Our target is a DNA-binding domain-containing protein from the cyanobacteria (Cyanophyceae), or possibly one domain of it. The site is mostly helical, mixing hydrophobic side chains with charged and polar ones.

Here is the target: MIPSEIADTLAELFGTETVGALAPGSWQVETANFRLLVMLSDDESWLRVLLPIMPASEAQPFLEQFLEANFDDTQQVRYALQQGVVWGVFQHSSGSLTAEDLRDAIARLISLHQNGLNNVFNRLIERRIRQIIQAAKQQGQSLEATMQNLDRFYAEGLMGEINQTTQAREEILAVWRYQLERLWTEIGDQ

And here is our starting minibinder, 64 residues long: SSSSSSSEMKKLVRELISLVKPKAKILLKRAKADGDDDDDDDEEKLYNLVIKLFIKVLSNIFNQ

The two are predicted to dock like this:
Amino acid sequence: MIPSEIADTLAELFGTETVGALAPGSWQVETANFRLLVMLSDDESWLRVLLPIMPASEAQPFLEQFLEANFDDTQQVRYALQQGVVWGVFQHSSGSLTAEDLRDAIARLISLHQNGLNNVFNRLIERRIRQIIQAAKQQGQSLEATMQNLDRFYAEGLMGEINQTTQAREEILAVWRYQLERLWTEIGDQ
Amino acid sequence: SSSSSSSEMKKLVRELISLVKPKAKILLKRAKADGDDDDDDDEEKLYNLVIKLFIKVLSNIFNQ
């Protein structure tokens, strides 16, 4: 793709007024939800597309899951750490890039911004819930004894504040029971 | 023993809640992108969001 084809593709995706030319071979897309940076190398041989996902400090609990996602989930794009930011990154030879490939890469980058944190977070939380159940079973606890312990931890403020409503407490414990009942037989004990 | 099991499980539950809080802070910061200031109500909003997110995650984590 040459610079004019890149500009046309961005204008088709986002509208002409949303796309700013920063310099020759550099564009910015500014939306309410995200910023996209598109840059050619000086010799126009390589294209880089960048989308800021989140501050690196906020991603710290999930960095391992972001790396796992680069293997399984991100396809032609990837997560990367640079200058205190988690970026979505696409890099490609400009000569072999098609407009369709650029559109697909941009759509993937936007998806990483919208859904990627939720996906890595949910995977990590599931792992932790399974570890809790495994620990309870390894200690010889019944499902009901585990529920009683969870209820006690709620009363100690680990799962909520003292000012929490009776309804919120009941919802938390009901969801814990659902997960325990669903996962109890799946998780090995000793 | 009960002392060992109770302490270990409590630690694991605390660690789980500690993962929910950073995500709730991200969501709260995104809501504050409209220029809202640091406010004491923001801490209460954070706790309420942590509870809501915890319930949502526990309800939906295995729908996939």

All structures here are computed, and every verdict on binding is a prediction from a modeled interface, not a measurement. Mutations are always in the binder, and each variant is compared with the working design, the best so far.

## Variant 1

We begin with tyrosine in place of Ile51, methionine in place of Leu58 and leucine in place of Ile61. Predicted affinity rises sharply, and this becomes our working design.

The starting binder had no reliable placement on the target. Now Tyr51 lies against the target's Ile162, Asn163, Ala168 and Ile172 and hydrogen-bonds to its Glu171, a good use of a ring with a polar tip. Flexible Met58 fits among target residues Ile129, Val175, Trp176 and Gln179, while Leu61 meets the target's Asn122, Glu126 and Gln179. Since they arrive together, we cannot credit any one.

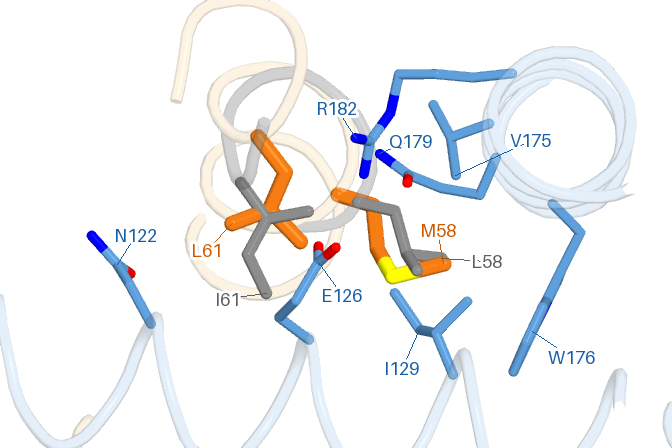
Methionine and leucine in place of Leu58 and Ile61 near target Glu126 and Trp176, with old side chains gray, new ones orange and target residues blue. Each close-up shows one of several predicted models, with close polar atoms joined by dashes; only those that persist from model to model count as bonds in the text.

## Variant 2

Next come tyrosine in place of both Lys23 and Met58, isoleucine in place of Tyr51 and leucine in place of Phe62. The predicted effect is strongly negative.

The binder no longer docks convincingly. Undoing Tyr51 removes the ring and hydroxyl that engaged the target, a plausible cause, though the other three positions also made contact.

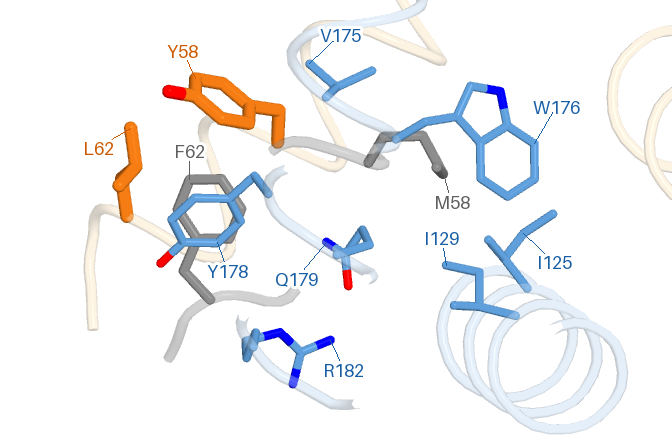
Tyrosine and leucine in place of Met58 and Phe62, overlaid on the earlier pose near target Trp176 and Tyr178.

## Variant 3

Arginine in place of Tyr47, with proline in place of Phe62, is computed to be favorable, and we keep both.

Tyr47 lay along the target loop from Glu161 to Gln164; arginine engages only Glu161 there, hydrogen-bonding to its backbone. Position 62 trades the target's Tyr178 for its Arg182, while binder Leu61 gains a backbone hydrogen bond with that tyrosine. Elsewhere, binder Leu19 reaches target Arg128, but binder Lys21 loses a salt bridge. This mixed exchange does not clearly explain the gain.

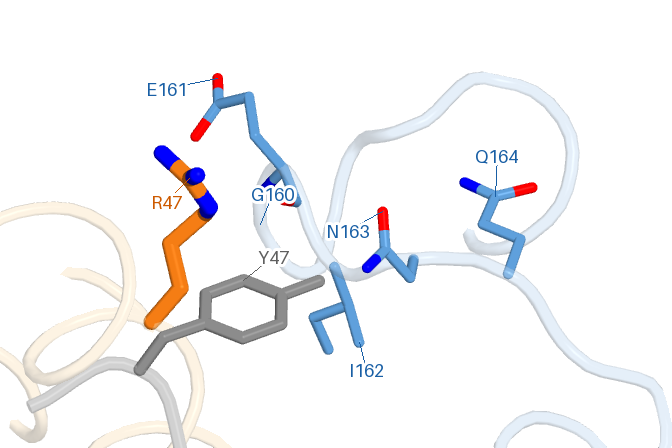
Arginine in place of Tyr47, beside target residues Gly160 to Gln164.

## Variant 4

With tyrosine in place of Arg14, asparagine in place of Arg30 and leucine in place of Met58, predicted affinity falls.

Leucine keeps methionine's partners. However, Asn30 gives up a salt bridge to target Glu58, Tyr14 only grazes target Leu158 where arginine packed, and binder Leu61 leaves target Ile125. Any of these losses could contribute.

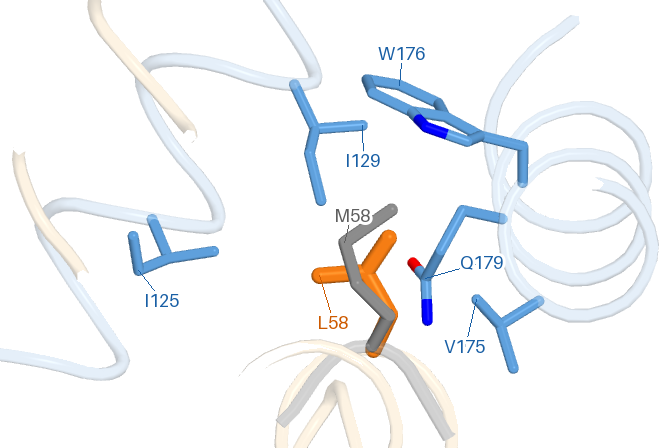
Leucine in place of Met58, among target Ile129, Val175 and Trp176.

## Variant 5

Now consider methionine in place of Leu12, asparagine in place of Phe54 and tyrosine in place of Leu61. The set is computed to be highly unfavorable.

No dependable pose remains. Phe54 had rested on the target's Ile172 and Trp176, and a small polar amide probably covers them poorly. But Leu12 and Leu61 were interface residues too, so the blame may be shared.

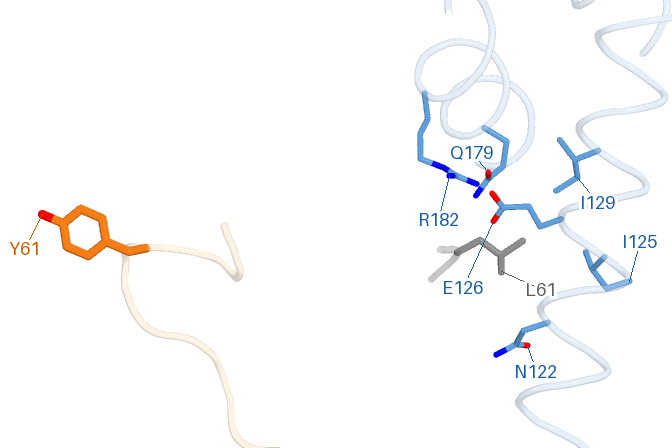
Tyrosine in place of Leu61, overlaid on the earlier pose near target Asn122, Ile125 and Glu126.

## Variant 6

Here we have tyrosine in place of Lys23, arginine in place of Glu44 and methionine in place of Arg47. Predicted affinity holds about level.

Tyr23 keeps lysine's hydrogen bond to target Asn118 and adds packing against target Leu117. Met47 loses the hydrogen bond to the target backbone, and position 44 has no steady partner either way. Gains and losses may cancel.

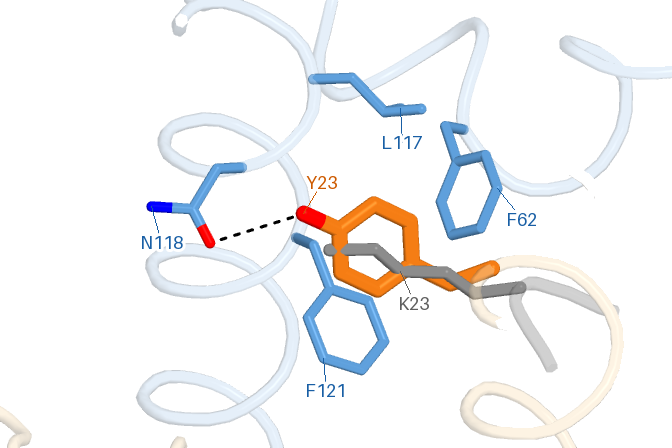
Tyrosine in place of Lys23, beside target Leu117, Asn118 and Phe121.

## Variant 7

This variant puts leucine in place of Met9, methionine in place of Ile17, phenylalanine in place of Val20 and lysine in place of Asn48. The predicted effect is positive, and all four join the working design.

Val20 scarcely reached the target's Phe121 and Ile125; the larger ring rests on both. Met17 keeps target Met159 and extends to target Ile162. Leu9 retains the target's Ile132 and Phe153 while shedding other contacts, and Lys48 has no lasting partner. Meanwhile, binder Glu15 gains a salt bridge to target Arg128, and binder Leu16 reaches target Trp176. Fuller hydrophobic packing along the binder's first helix is a reasonable explanation, though no mutation is isolated.

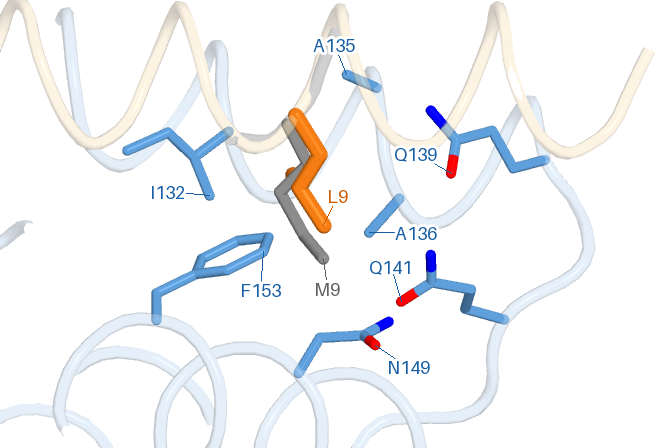
Leucine in place of Met9, near target Ile132, Ala136 and Phe153.

## Variant 8

Proline in place of Ser2 and glycine in place of Ser3 are computed to be roughly neutral. This tip of the binder has no stable contact with the target before or after, and the serines stay.

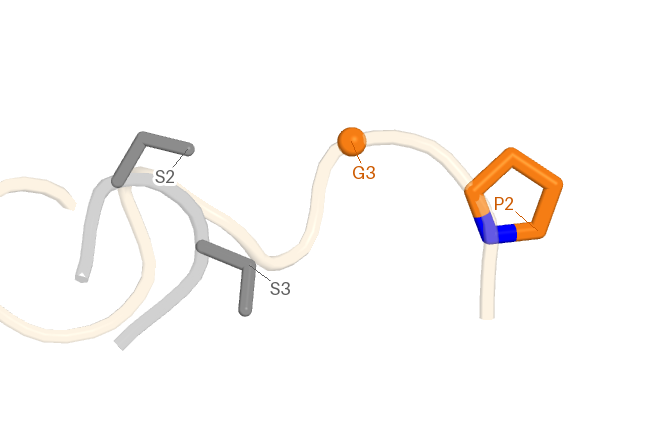
Proline and glycine in place of Ser2 and Ser3, with the old binder overlaid on the new pose and no target residue nearby.

## Variant 9

Pair proline in place of Ser2 with lysine in place of Arg14, and predicted affinity hardly moves. Pro2 again finds no partner. Lysine loses arginine's packing against target Leu158, which suggests that contact is dispensable.

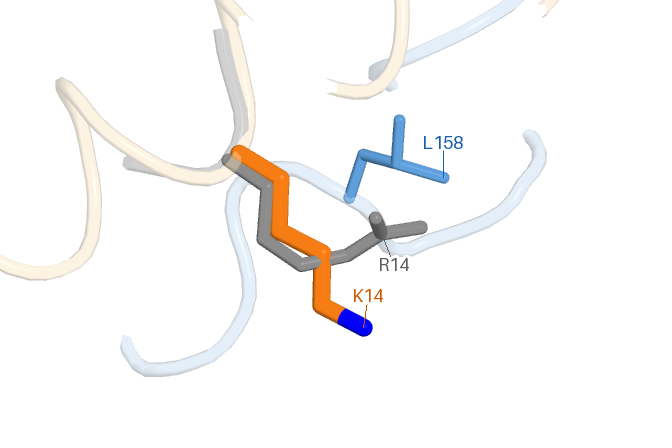
Lysine in place of Arg14, near target Leu158.

## Variant 10

We turn to glycine in place of Ser3, proline in place of Glu8 and tyrosine in place of Lys10. The predicted effect is negligible.

Position 3 stays off the target, and position 8 still just brushes its Gln139. Tyr10 forfeits a salt bridge with target Glu156 but still covers the target's Phe153 and Leu158. Perhaps the ring stands in for lysine's hydrocarbon stem.

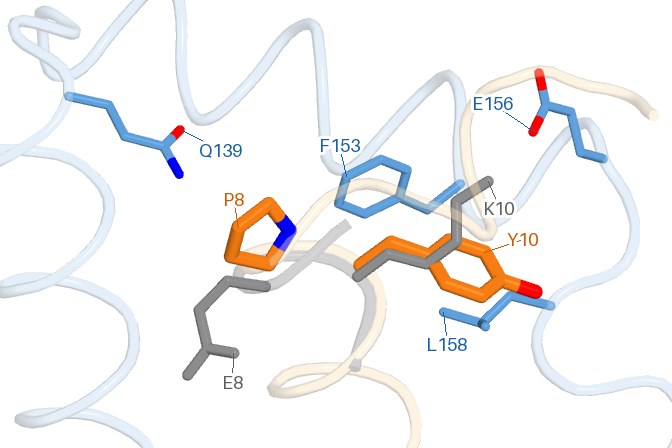
Tyrosine and proline in place of Lys10 and Glu8, near target Gln139, Phe153, Glu156 and Leu158.

## Variant 11

Tyrosine in place of Lys10 returns, now with serine in place of Asp41. Predicted affinity is essentially unchanged.

Tyr10 makes the same trade, and position 41 sits in a loop without a steady partner. Binder Lys29 also loses its salt bridge to target Glu58, so neither charge pair looks essential.

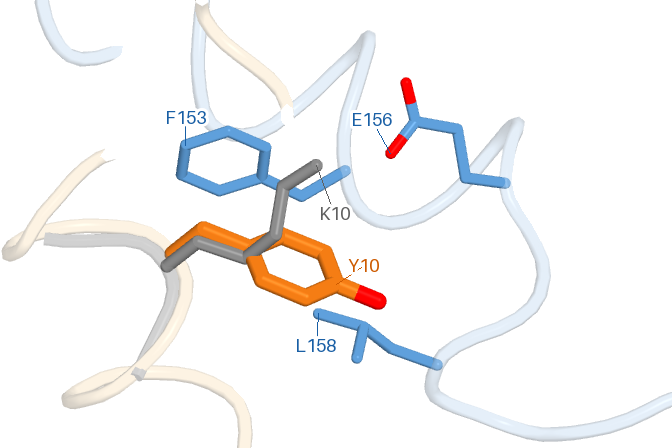
Tyrosine in place of Lys10, beside target Phe153, Glu156 and Leu158.

## Variant 12

Proline in place of Ser2, this time with alanine in place of Pro22, is computed to make little difference. Alanine generally suits a helix better, but either residue at 22 merely skims the target's Pro61 and Phe62, and position 2 remains unengaged.

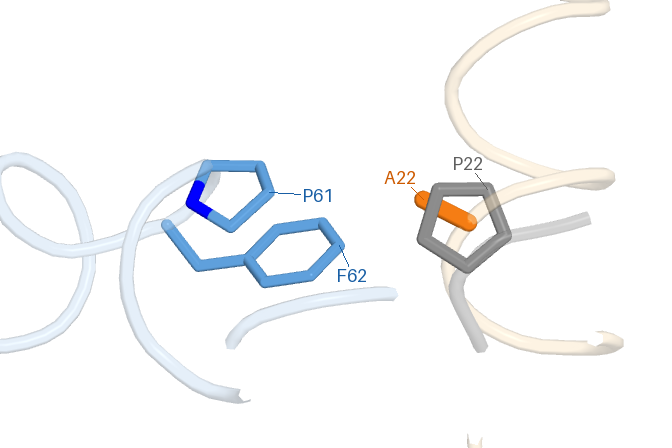
Alanine in place of Pro22, near target Pro61 and Phe62.

## Variant 13

What about combining proline in place of Ser2, glycine in place of Ser3 and lysine in place of Arg14? The predicted effect is about neutral. Once more, only the contact with target Leu158 disappears, at no evident cost.

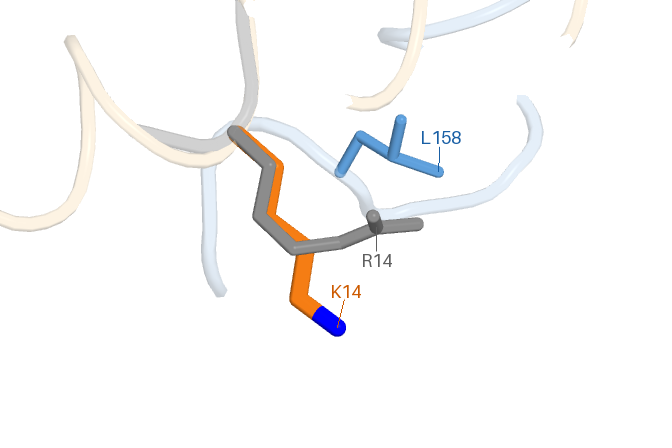
Lysine in place of Arg14, shown with target Leu158.

## Variant 14

With isoleucine in place of Phe54 and glutamine in place of Met58, predicted affinity falls steeply.

The binder can no longer be placed with confidence. Together, the old side chains covered the target's Ile129, Ile172, Val175 and Trp176. Isoleucine is smaller than phenylalanine and branches near the backbone, while glutamine brings a polar amide to a greasy surface. Either or both could spoil the fit.

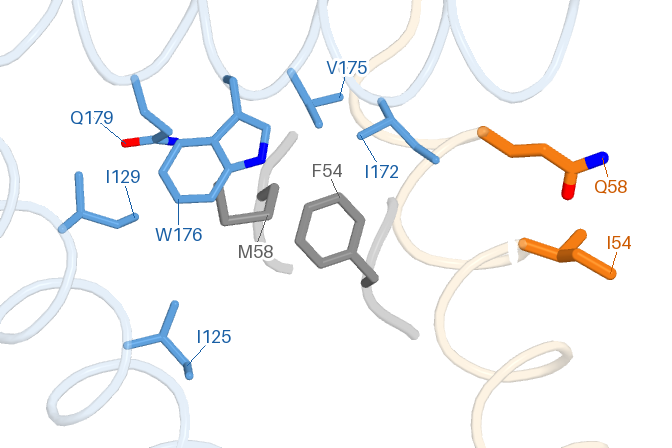
Isoleucine and glutamine in place of Phe54 and Met58, overlaid on the earlier pose near target Ile172, Val175 and Trp176.

## Variant 15

Take methionine in place of Ser5, serine in place of Glu15, phenylalanine in place of Leu16 and glutamine in place of Arg47. Predicted affinity stays about where it was.

Met5 keeps serine's contacts with target Gln139, Phe16 keeps all of leucine's partners, and position 47 remains marginal. Ser15 surrenders the salt bridge to target Arg128, but binder Leu19 now leans on that arginine, possibly compensating.

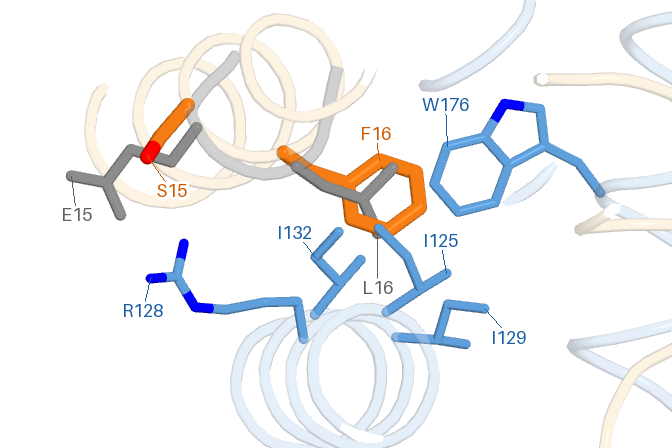
Phenylalanine and serine in place of Leu16 and Glu15, near target Arg128, Ile129 and Trp176.

## Variant 16

Leucine in place of Ile55, together with alanine in place of Val57, is computed to be unfavorable.

Leu55 retains the target's Glu171, Ile172 and Val175. Valine, though, sat against the target's Phe121 and Ile125, and alanine hardly reaches the first and misses the second. Binder Val13, Leu16 and Lys29 lose contacts as well. The shorter side chain may loosen the interface, but we cannot exclude an effect of Leu55.

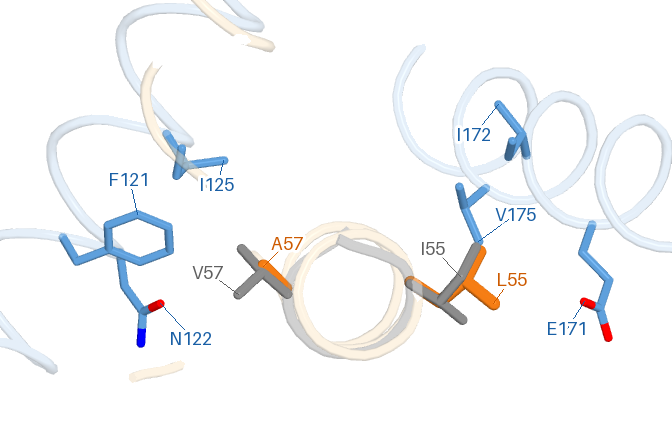
Leucine and alanine in place of Ile55 and Val57, near target Phe121, Ile125 and Ile172.

## Variant 17

Now we have leucine in place of Glu8, glutamine in place of Arg14, valine in place of Arg47 and phenylalanine in place of Met58. There is no appreciable predicted effect, so the working design stands.

Phe58 keeps methionine's partners and adds target Ile125, which binder Leu16 gives up, while binder Leu61 loses its backbone hydrogen bond. Gln14 still meets target Leu158, and Leu8 and Val47 make little or no contact. A nonpolar ring thus seems tolerated at 58.

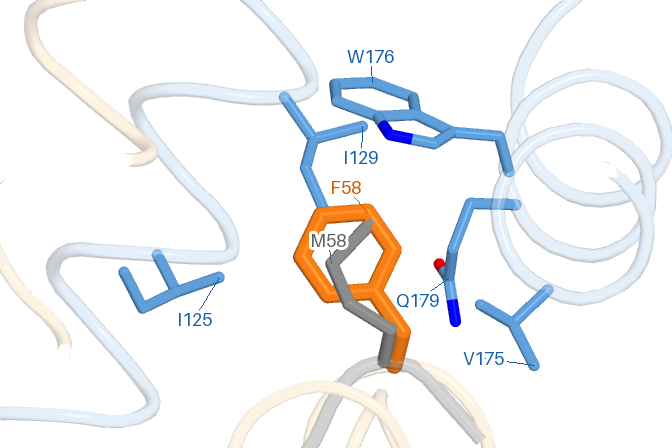
Phenylalanine in place of Met58, among target Ile125, Ile129, Val175 and Trp176.

## What this target wants

The best design is variant 7, which also carries the mutations of variants 1 and 3. Its predicted affinity is far above that of the start, and its interface is modeled with confidence.

Here is its sequence: SSSSSSSELKKLVRELMSLFKPKAKILLKRAKADGDDDDDDDEEKLRKLVYKLFIKVMSNLPNQ

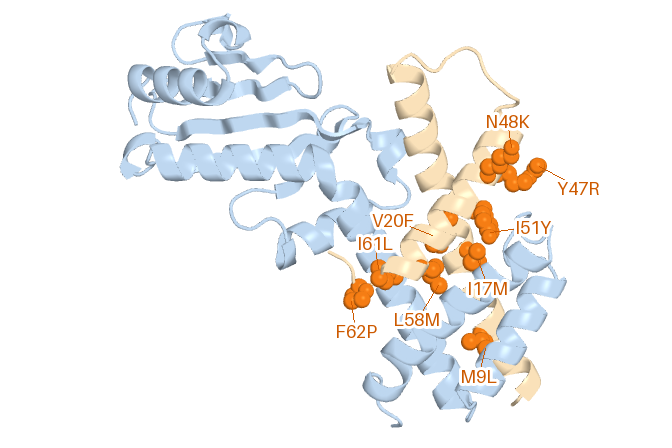
The final complex, with the target pale blue, the binder pale orange and side chains that differ from the start as orange spheres.

The predictions favor broad hydrophobic coverage by two helices. On the binder's second helix, that means Tyr51, with its hydrogen bond to target Glu171, and Phe54, Ile55 and a large nonpolar residue at 58, such as methionine, over the target's Ile172, Val175 and Trp176. Binder Val57 and Leu61 extend the packing to target Ile125, and Pro62 meets target Arg182.

On the first helix, they favor nonpolar side chains at 9, 12, 13 and 16 around target Ile132, methionine at 17 against the target's Met159 and Ile162, and phenylalanine at 20 against its Phe121 and Ile125. The binder's amino-terminal tip and its salt bridges from positions 10, 15 and 29 appear forgiving.

What the predictions disfavor are combinations that remove the ring at 51 or 54, put a polar group at 54 or 58, or shrink 57. Because the mutations always came in groups, each preference remains an inference.